User: This nanobody covers the beta-sheet face of an AsnC/Lrp ligand binding domain protein, a transcription regulator from the Terrabacteria group.

Target: MVQAYVFIQAAMGKPSAVAEALRKLPEVRSAVVVTGPYDVIALVEADDLQVLGRVITEKIQTIEGVERTLTSLVTGI

Starting binder: EVQLLESGGGEVQPGGSLRLSCAASGFTYEIHFESWYRQAPGKQREWVSTIDSDGYTNYAESVKGRFTISRDNAKNTLYLQMSSLRAEDTAVYYCAKLALPPGGSPEDLYHYWGQGTLVTVKP

Structure prediction before any mutation:
């Protein structure tokens, strides 16, 4: 299993709807609207990096209002 | 400097309960996610639970109905209430927090880990 934070820029007026849509995905553990250069952060878990990449491209980037994403893998301990 | 210190681990009989605490200090950034992870000997790190800044909670399927995540913002402390403990819950438990500097970008991401607290469920 791998975990990642996905940072999302959303169209004007869309951040809350994007966060709600993200929370409905089984791979998304949580999502919040934030302030700053990005609008939403999601915590995503997938079986491996290949599955993570498909979730981002096929499920997350296709949500209405999602304009850009940036992925940061959870590493360390 | 931000530090996370877990406590509340120990030995317990099967079916028992423990409450883990994660005290945070030195925190000056906006925190977006607070999570518990665990790692048993010889296993990969496993996500257990997350509470986000909106108060939304989520749990790994293996702990749903038995574990409850919460936080006390006045005490700057994250909790994990564990009930109906089983041998497979034996692990070192870590708290983790995701924070960004004010106005920061993803390059400035801080993901903080505690040192861990051991939970042992006796046979």

What is that surface like?

Reply: Target Val32, Ile41 and Leu43 form a hydrophobic patch, flanked by Arg23, Arg29 and Ser30 on one side and Gln3, Tyr5 and Phe7 on the other. Every structure and outcome here is computed, not measured. Numbering is sequential along each chain, with no antibody scheme. Each mutant is made from and compared with the best binder so far, the template.

User: Binder His32 touches target Val34 and Ile41, while binder Pro102 has no steady partner. What does H32L+P102K do?

Reply: The predicted effect is negative. The mutant has no reliable placement on the target, and neither swap can be singled out.

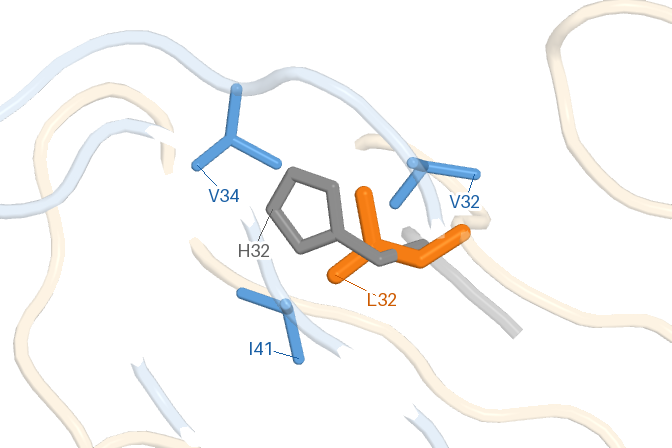
H32L beside target Val32, Val34 and Ile41, with the old side chain gray, the new one orange and target residues blue. The close-ups each come from a single predicted structure, whose polar contacts are dashed; the text counts only contacts that most of the models share.

User: In CDR3, His111 hydrogen-bonds to target Tyr5 and touches Val74. What about H111K?

Reply: Predicted binding is much weaker. No dependable bound arrangement emerges to show why lysine fares badly in this template.

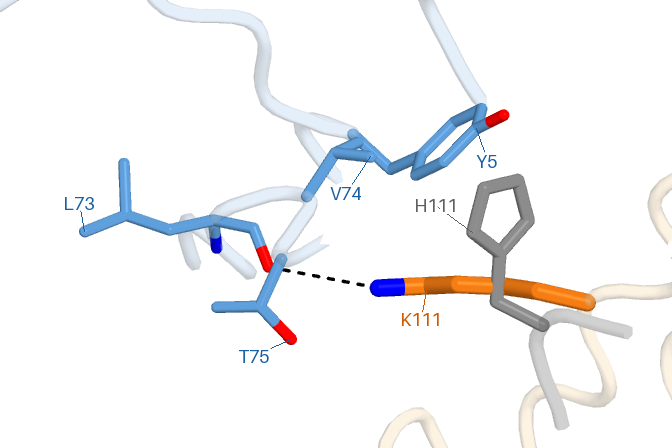
H111K with target Tyr5, Val74 and Thr75.

User: Phe33 in CDR1 covers target Tyr5, Ser30, Ala31, Val32, Ile41 and Ala42. How does F33L fare?

Reply: It is predicted to destabilize the complex, and the binder's position becomes uncertain. Leucine may cover this stretch of sheet less fully than a flat ring.

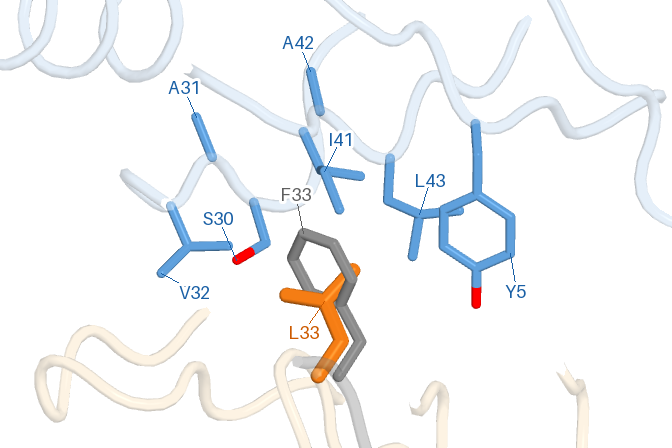
F33L over target Ser30, Val32 and Ile41.

User: And L98D, where the CDR3 leucine rests against target Tyr5?

Reply: A large predicted gain makes this the template. Asp98 keeps that contact and adds a hydrogen bond to it, so a short acceptor probably suits the tyrosine's hydroxyl. Nearby contacts shift too: binder Tyr37 now bonds to target Gln3, and binder Phe33 trades target Tyr5 for Leu43.

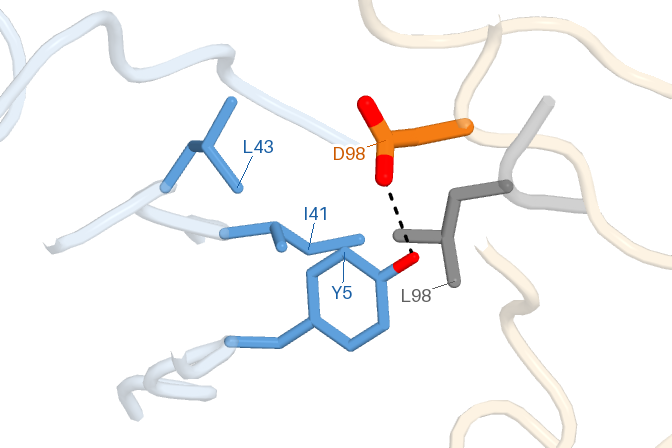
L98D with target Tyr5, Ile41 and Leu43.

User: Binder His32 now touches target Val32, Val34 and Ile41, and Asp98 has its Tyr5 bond. What follows from H32A+D98G?

Reply: A large predicted loss. The alanine only grazes target Val32, and the glycine hardly reaches Tyr5. Trimming both side chains probably sacrifices packing and the bond, despite some new contacts elsewhere.

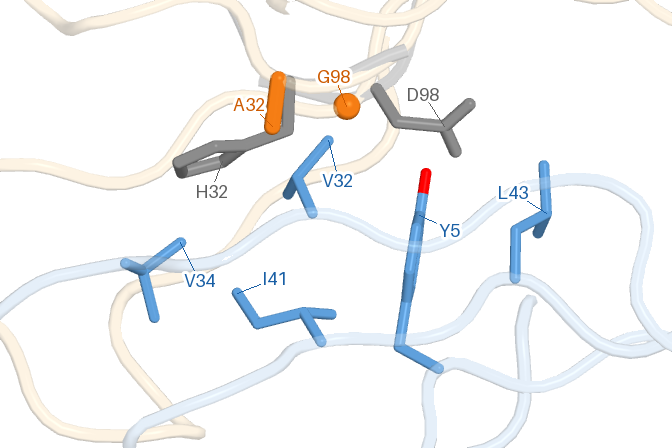
H32A+D98G with target Tyr5, Val32, Val34 and Ile41.

User: Asn58 in CDR2 hydrogen-bonds to the backbone of target Arg29. What does N58Q do?

Reply: The predicted effect is strongly negative, with no trustworthy pose. Glutamine keeps the amide, but its extra carbon may push that group out of register with the backbone.

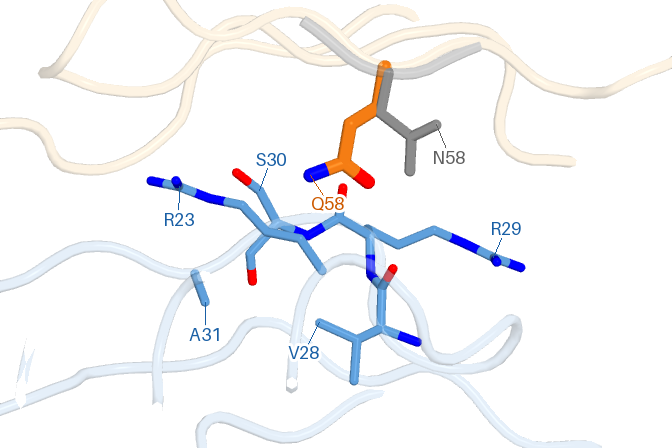
N58Q, laid onto the earlier design's pose, near target Val28, Arg29 and Ser30.

User: What about F33Y+Y110H? Binder Phe33 sits on the hydrophobic patch, and binder Tyr110 just brushes target Tyr5.

Reply: Predicted binding is far weaker, and the mutant cannot be placed reliably. Burying a hydroxyl at position 33 could be costly, though this pair cannot separate the swaps.

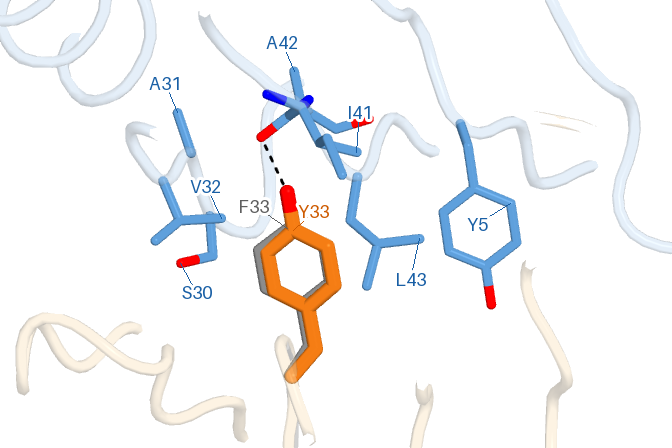
F33Y over target Val32, Ile41 and Leu43.

User: Ser53 in CDR2 makes only glancing contact with target Val32. And S53Y?

Reply: It is predicted to destabilize the complex greatly. Tyrosine makes no more contact than serine did, while binder His32 loses target Ile41 and binder Arg45 picks up Ile77. The bulk may nudge the binder aside.

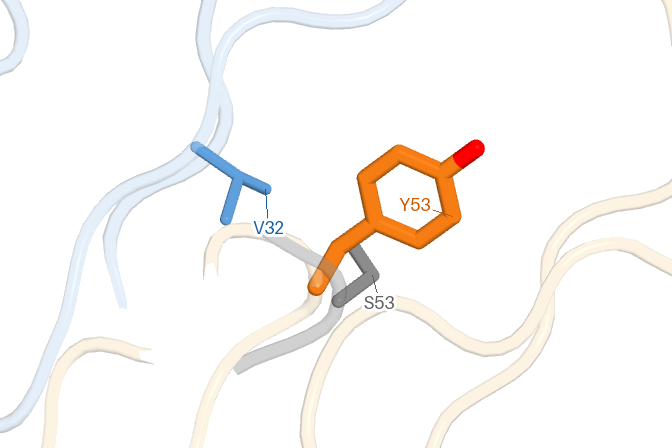
S53Y beside target Val32.

User: Leu109 in CDR3 lies against target Tyr5, Phe7 and Ile41. How does L109Y compare?

Reply: It gives a predicted loss. Tyrosine keeps both aromatic partners but misses Ile41, perhaps because a rigid ring fits this corner less well than leucine.

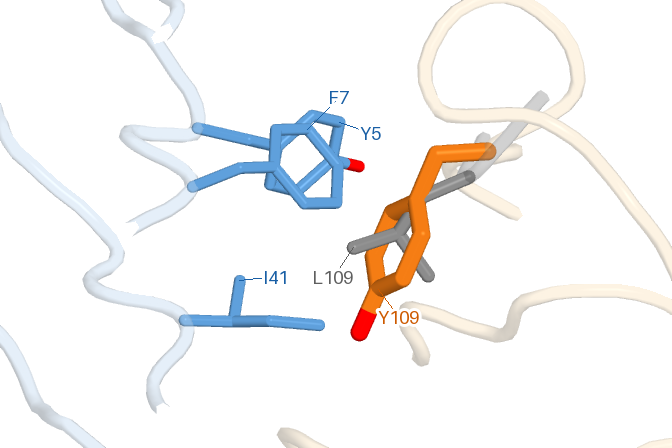
L109Y with target Tyr5, Phe7 and Ile41.

User: Asp54 in CDR2 forms a salt bridge with target Arg23. What happens with D54Y?

Reply: Predicted binding is much weaker. The tyrosine meets target Val32 and bonds to the Val33 backbone, but the salt bridge goes, as does binder His32's contact with Ile41. The charge pair seems worth more than the replacements.

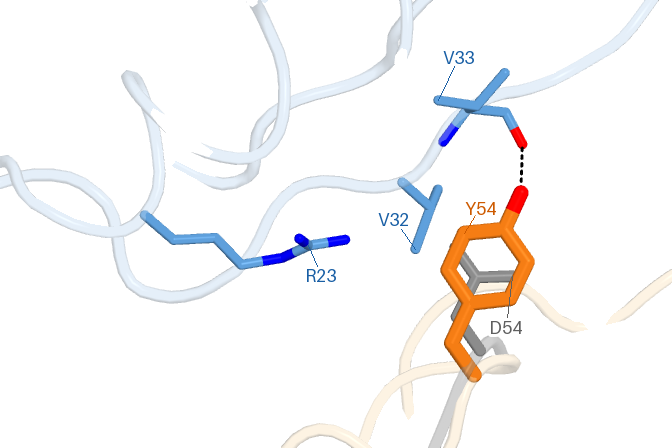
D54Y with target Arg23, Val32 and Val33.

User: In CDR1, Glu30 has no lasting contact, and His32 touches target Val32, Val34 and Ile41. What of E30R+H32L?

Reply: The predicted effect is positive, and both swaps join Asp98 in the template. Leu32 keeps the same three partners, while Arg30 skims target Val33, Val34 and Thr35. Leucine plausibly suits those nonpolar partners, but it also appeared in the losing H32L+P102K, and neither swap is isolated.

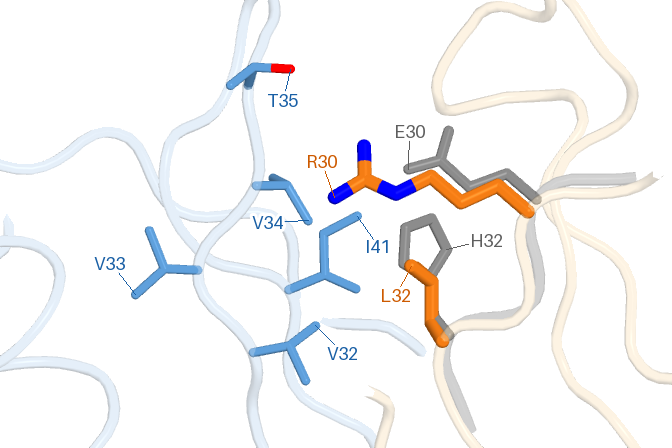
E30R+H32L with target Val32, Val33, Val34, Thr35 and Ile41.

User: Binder Asp52 and Asp54 both pair with target Arg23, and Asp52 also bonds to target Ser30. What does D52Y+D54A do?

Reply: It brings a large predicted loss and no convincing pose. Removing both carboxylates presumably leaves the arginine without a countercharge.

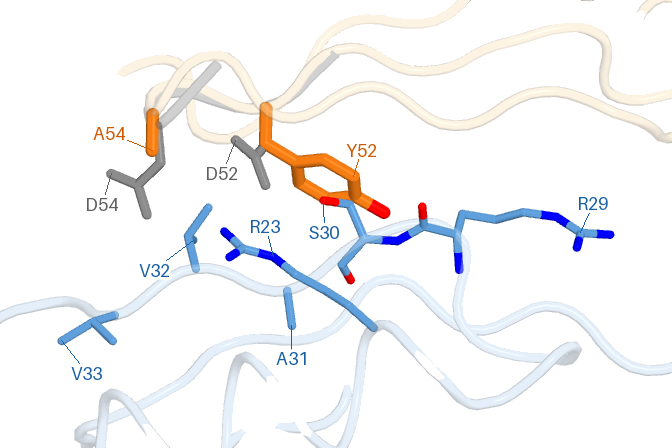
D52Y+D54A, laid onto the earlier design's pose, near target Arg23, Ser30 and Val32.

User: And F33Y alone? Binder Phe33 spans target Ser30 to Val32 and Ile41 to Leu43.

Reply: That is predicted to destabilize the complex severely. Tyrosine keeps most partners, loses target Ala42 and bonds to the Ile41 backbone. One hydrogen bond may not repay the cost of stripping water from the hydroxyl and making room for it.

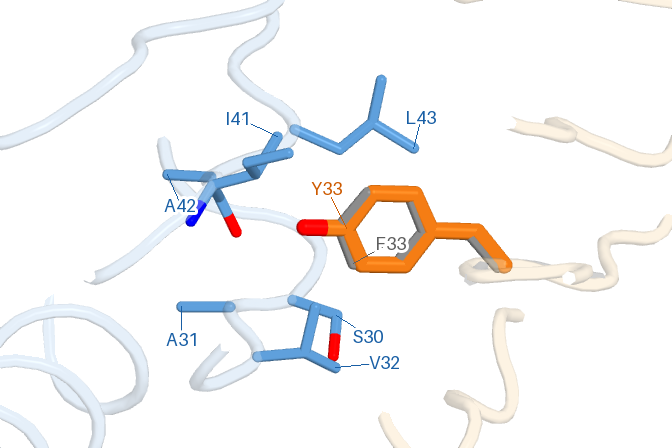
F33Y with target Ser30, Val32, Ile41 and Ala42.

User: Binder Tyr56 leans on target Arg23 and bonds to its backbone, while binder Leu109 touches Tyr5 and Phe7. How does Y56E+L109F fare?

Reply: The predicted effect is strongly negative. Phe109 adds target Ile41, but Glu56 holds no steady contact, and binder Asp52 loses its salt bridge. The tyrosine may help position Arg23, although either swap could contribute.

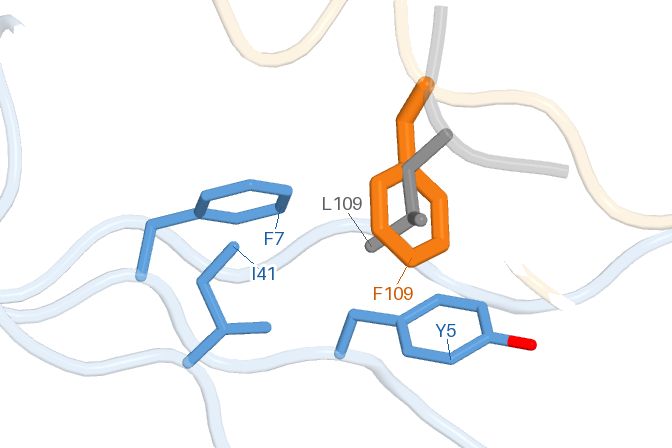
L109F with target Tyr5, Phe7 and Ile41.

User: In this template, binder His111 touches target Val74 and has a backbone hydrogen bond with Tyr5. What does H111K do here?

Reply: Predicted binding is stronger, so Lys111 enters the template. It keeps both interactions, bonds to target Gln3 and reaches Ile77, probably thanks to its long chain and amine tip. The same swap gave a large predicted loss in the starting binder. Perhaps Asp98 now secures Tyr5 and frees position 111, though binder positions 30 and 32 have changed too.

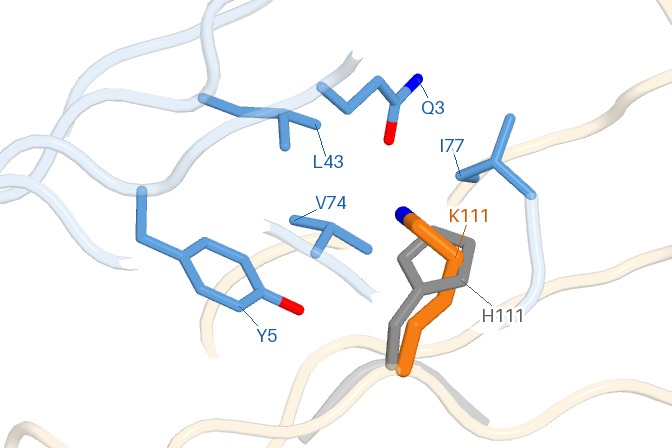
H111K with target Gln3, Tyr5, Val74 and Ile77.

User: Binder Asp98 still touches and hydrogen-bonds to target Tyr5. What about D98Y?

Reply: The predicted loss is large. Tyrosine touches target Gln3, Tyr5 and Leu43 and bonds to Gln3, but the Tyr5 bonds from binder positions 98 and 111 both disappear. Wider contact apparently cannot replace them.

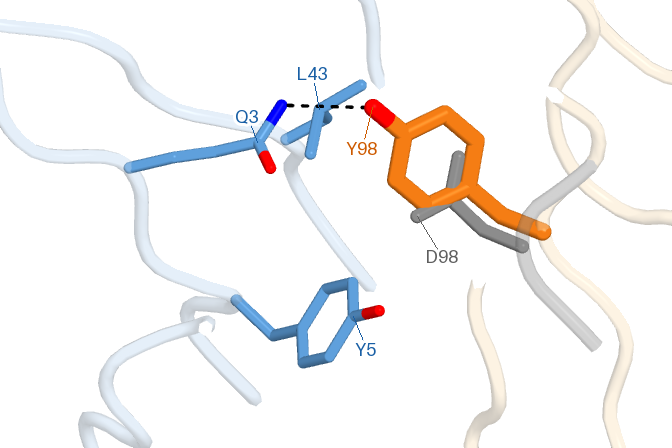
D98Y with target Gln3, Tyr5 and Leu43.

User: And D98L, which puts the original leucine in place of that Tyr5-bonded aspartate?

Reply: Predicted binding is far weaker, with no reliable placement. This supports the idea that the site favors a short hydrogen-bond acceptor.

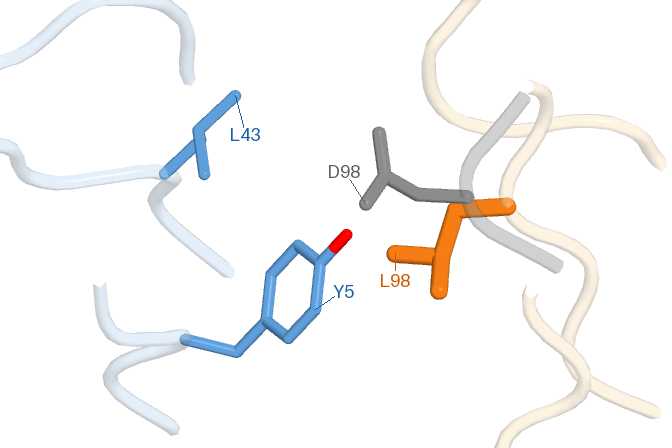
D98L with target Tyr5 and Leu43.

User: Which design is best overall?

Reply: The template carrying E30R+H32L+L98D+H111K. Its predicted binding is far stronger than the starting binder's, and its interface is modelled with confidence.

Final binder: EVQLLESGGGEVQPGGSLRLSCAASGFTYRILFESWYRQAPGKQREWVSTIDSDGYTNYAESVKGRFTISRDNAKNTLYLQMSSLRAEDTAVYYCAKDALPPGGSPEDLYKYWGQGTLVTVKP

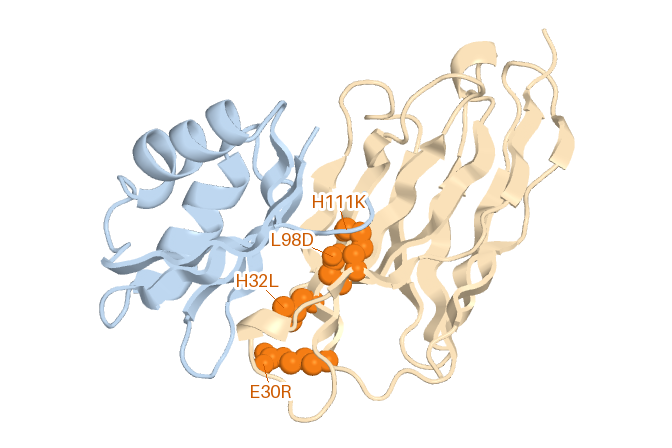
The whole final complex, with the target pale blue, the binder pale orange and side chains that differ from the start as orange spheres.

User: What does this target want from a binder?

Reply: The predictions favor a nonpolar center with closely fitted polar edges. Binder Phe33 covers the hydrophobic patch beside Leu32, whose benefit appears only together with Arg30. In CDR2, acidic Asp52 and Asp54 and aromatic Tyr56 surround target Arg23, while Asn58 offers a short amide to the target backbone. In CDR3, Asp98 bonds to target Tyr5, aliphatic Leu109 lies against Tyr5 and Phe7, and Lys111 reaches Gln3 once the earlier swaps are present.

They disfavor leucine or tyrosine at binder position 33, tyrosine at 53 or 109, a longer amide at 58, and giving up the aspartates, even for side chains that touch more of the target.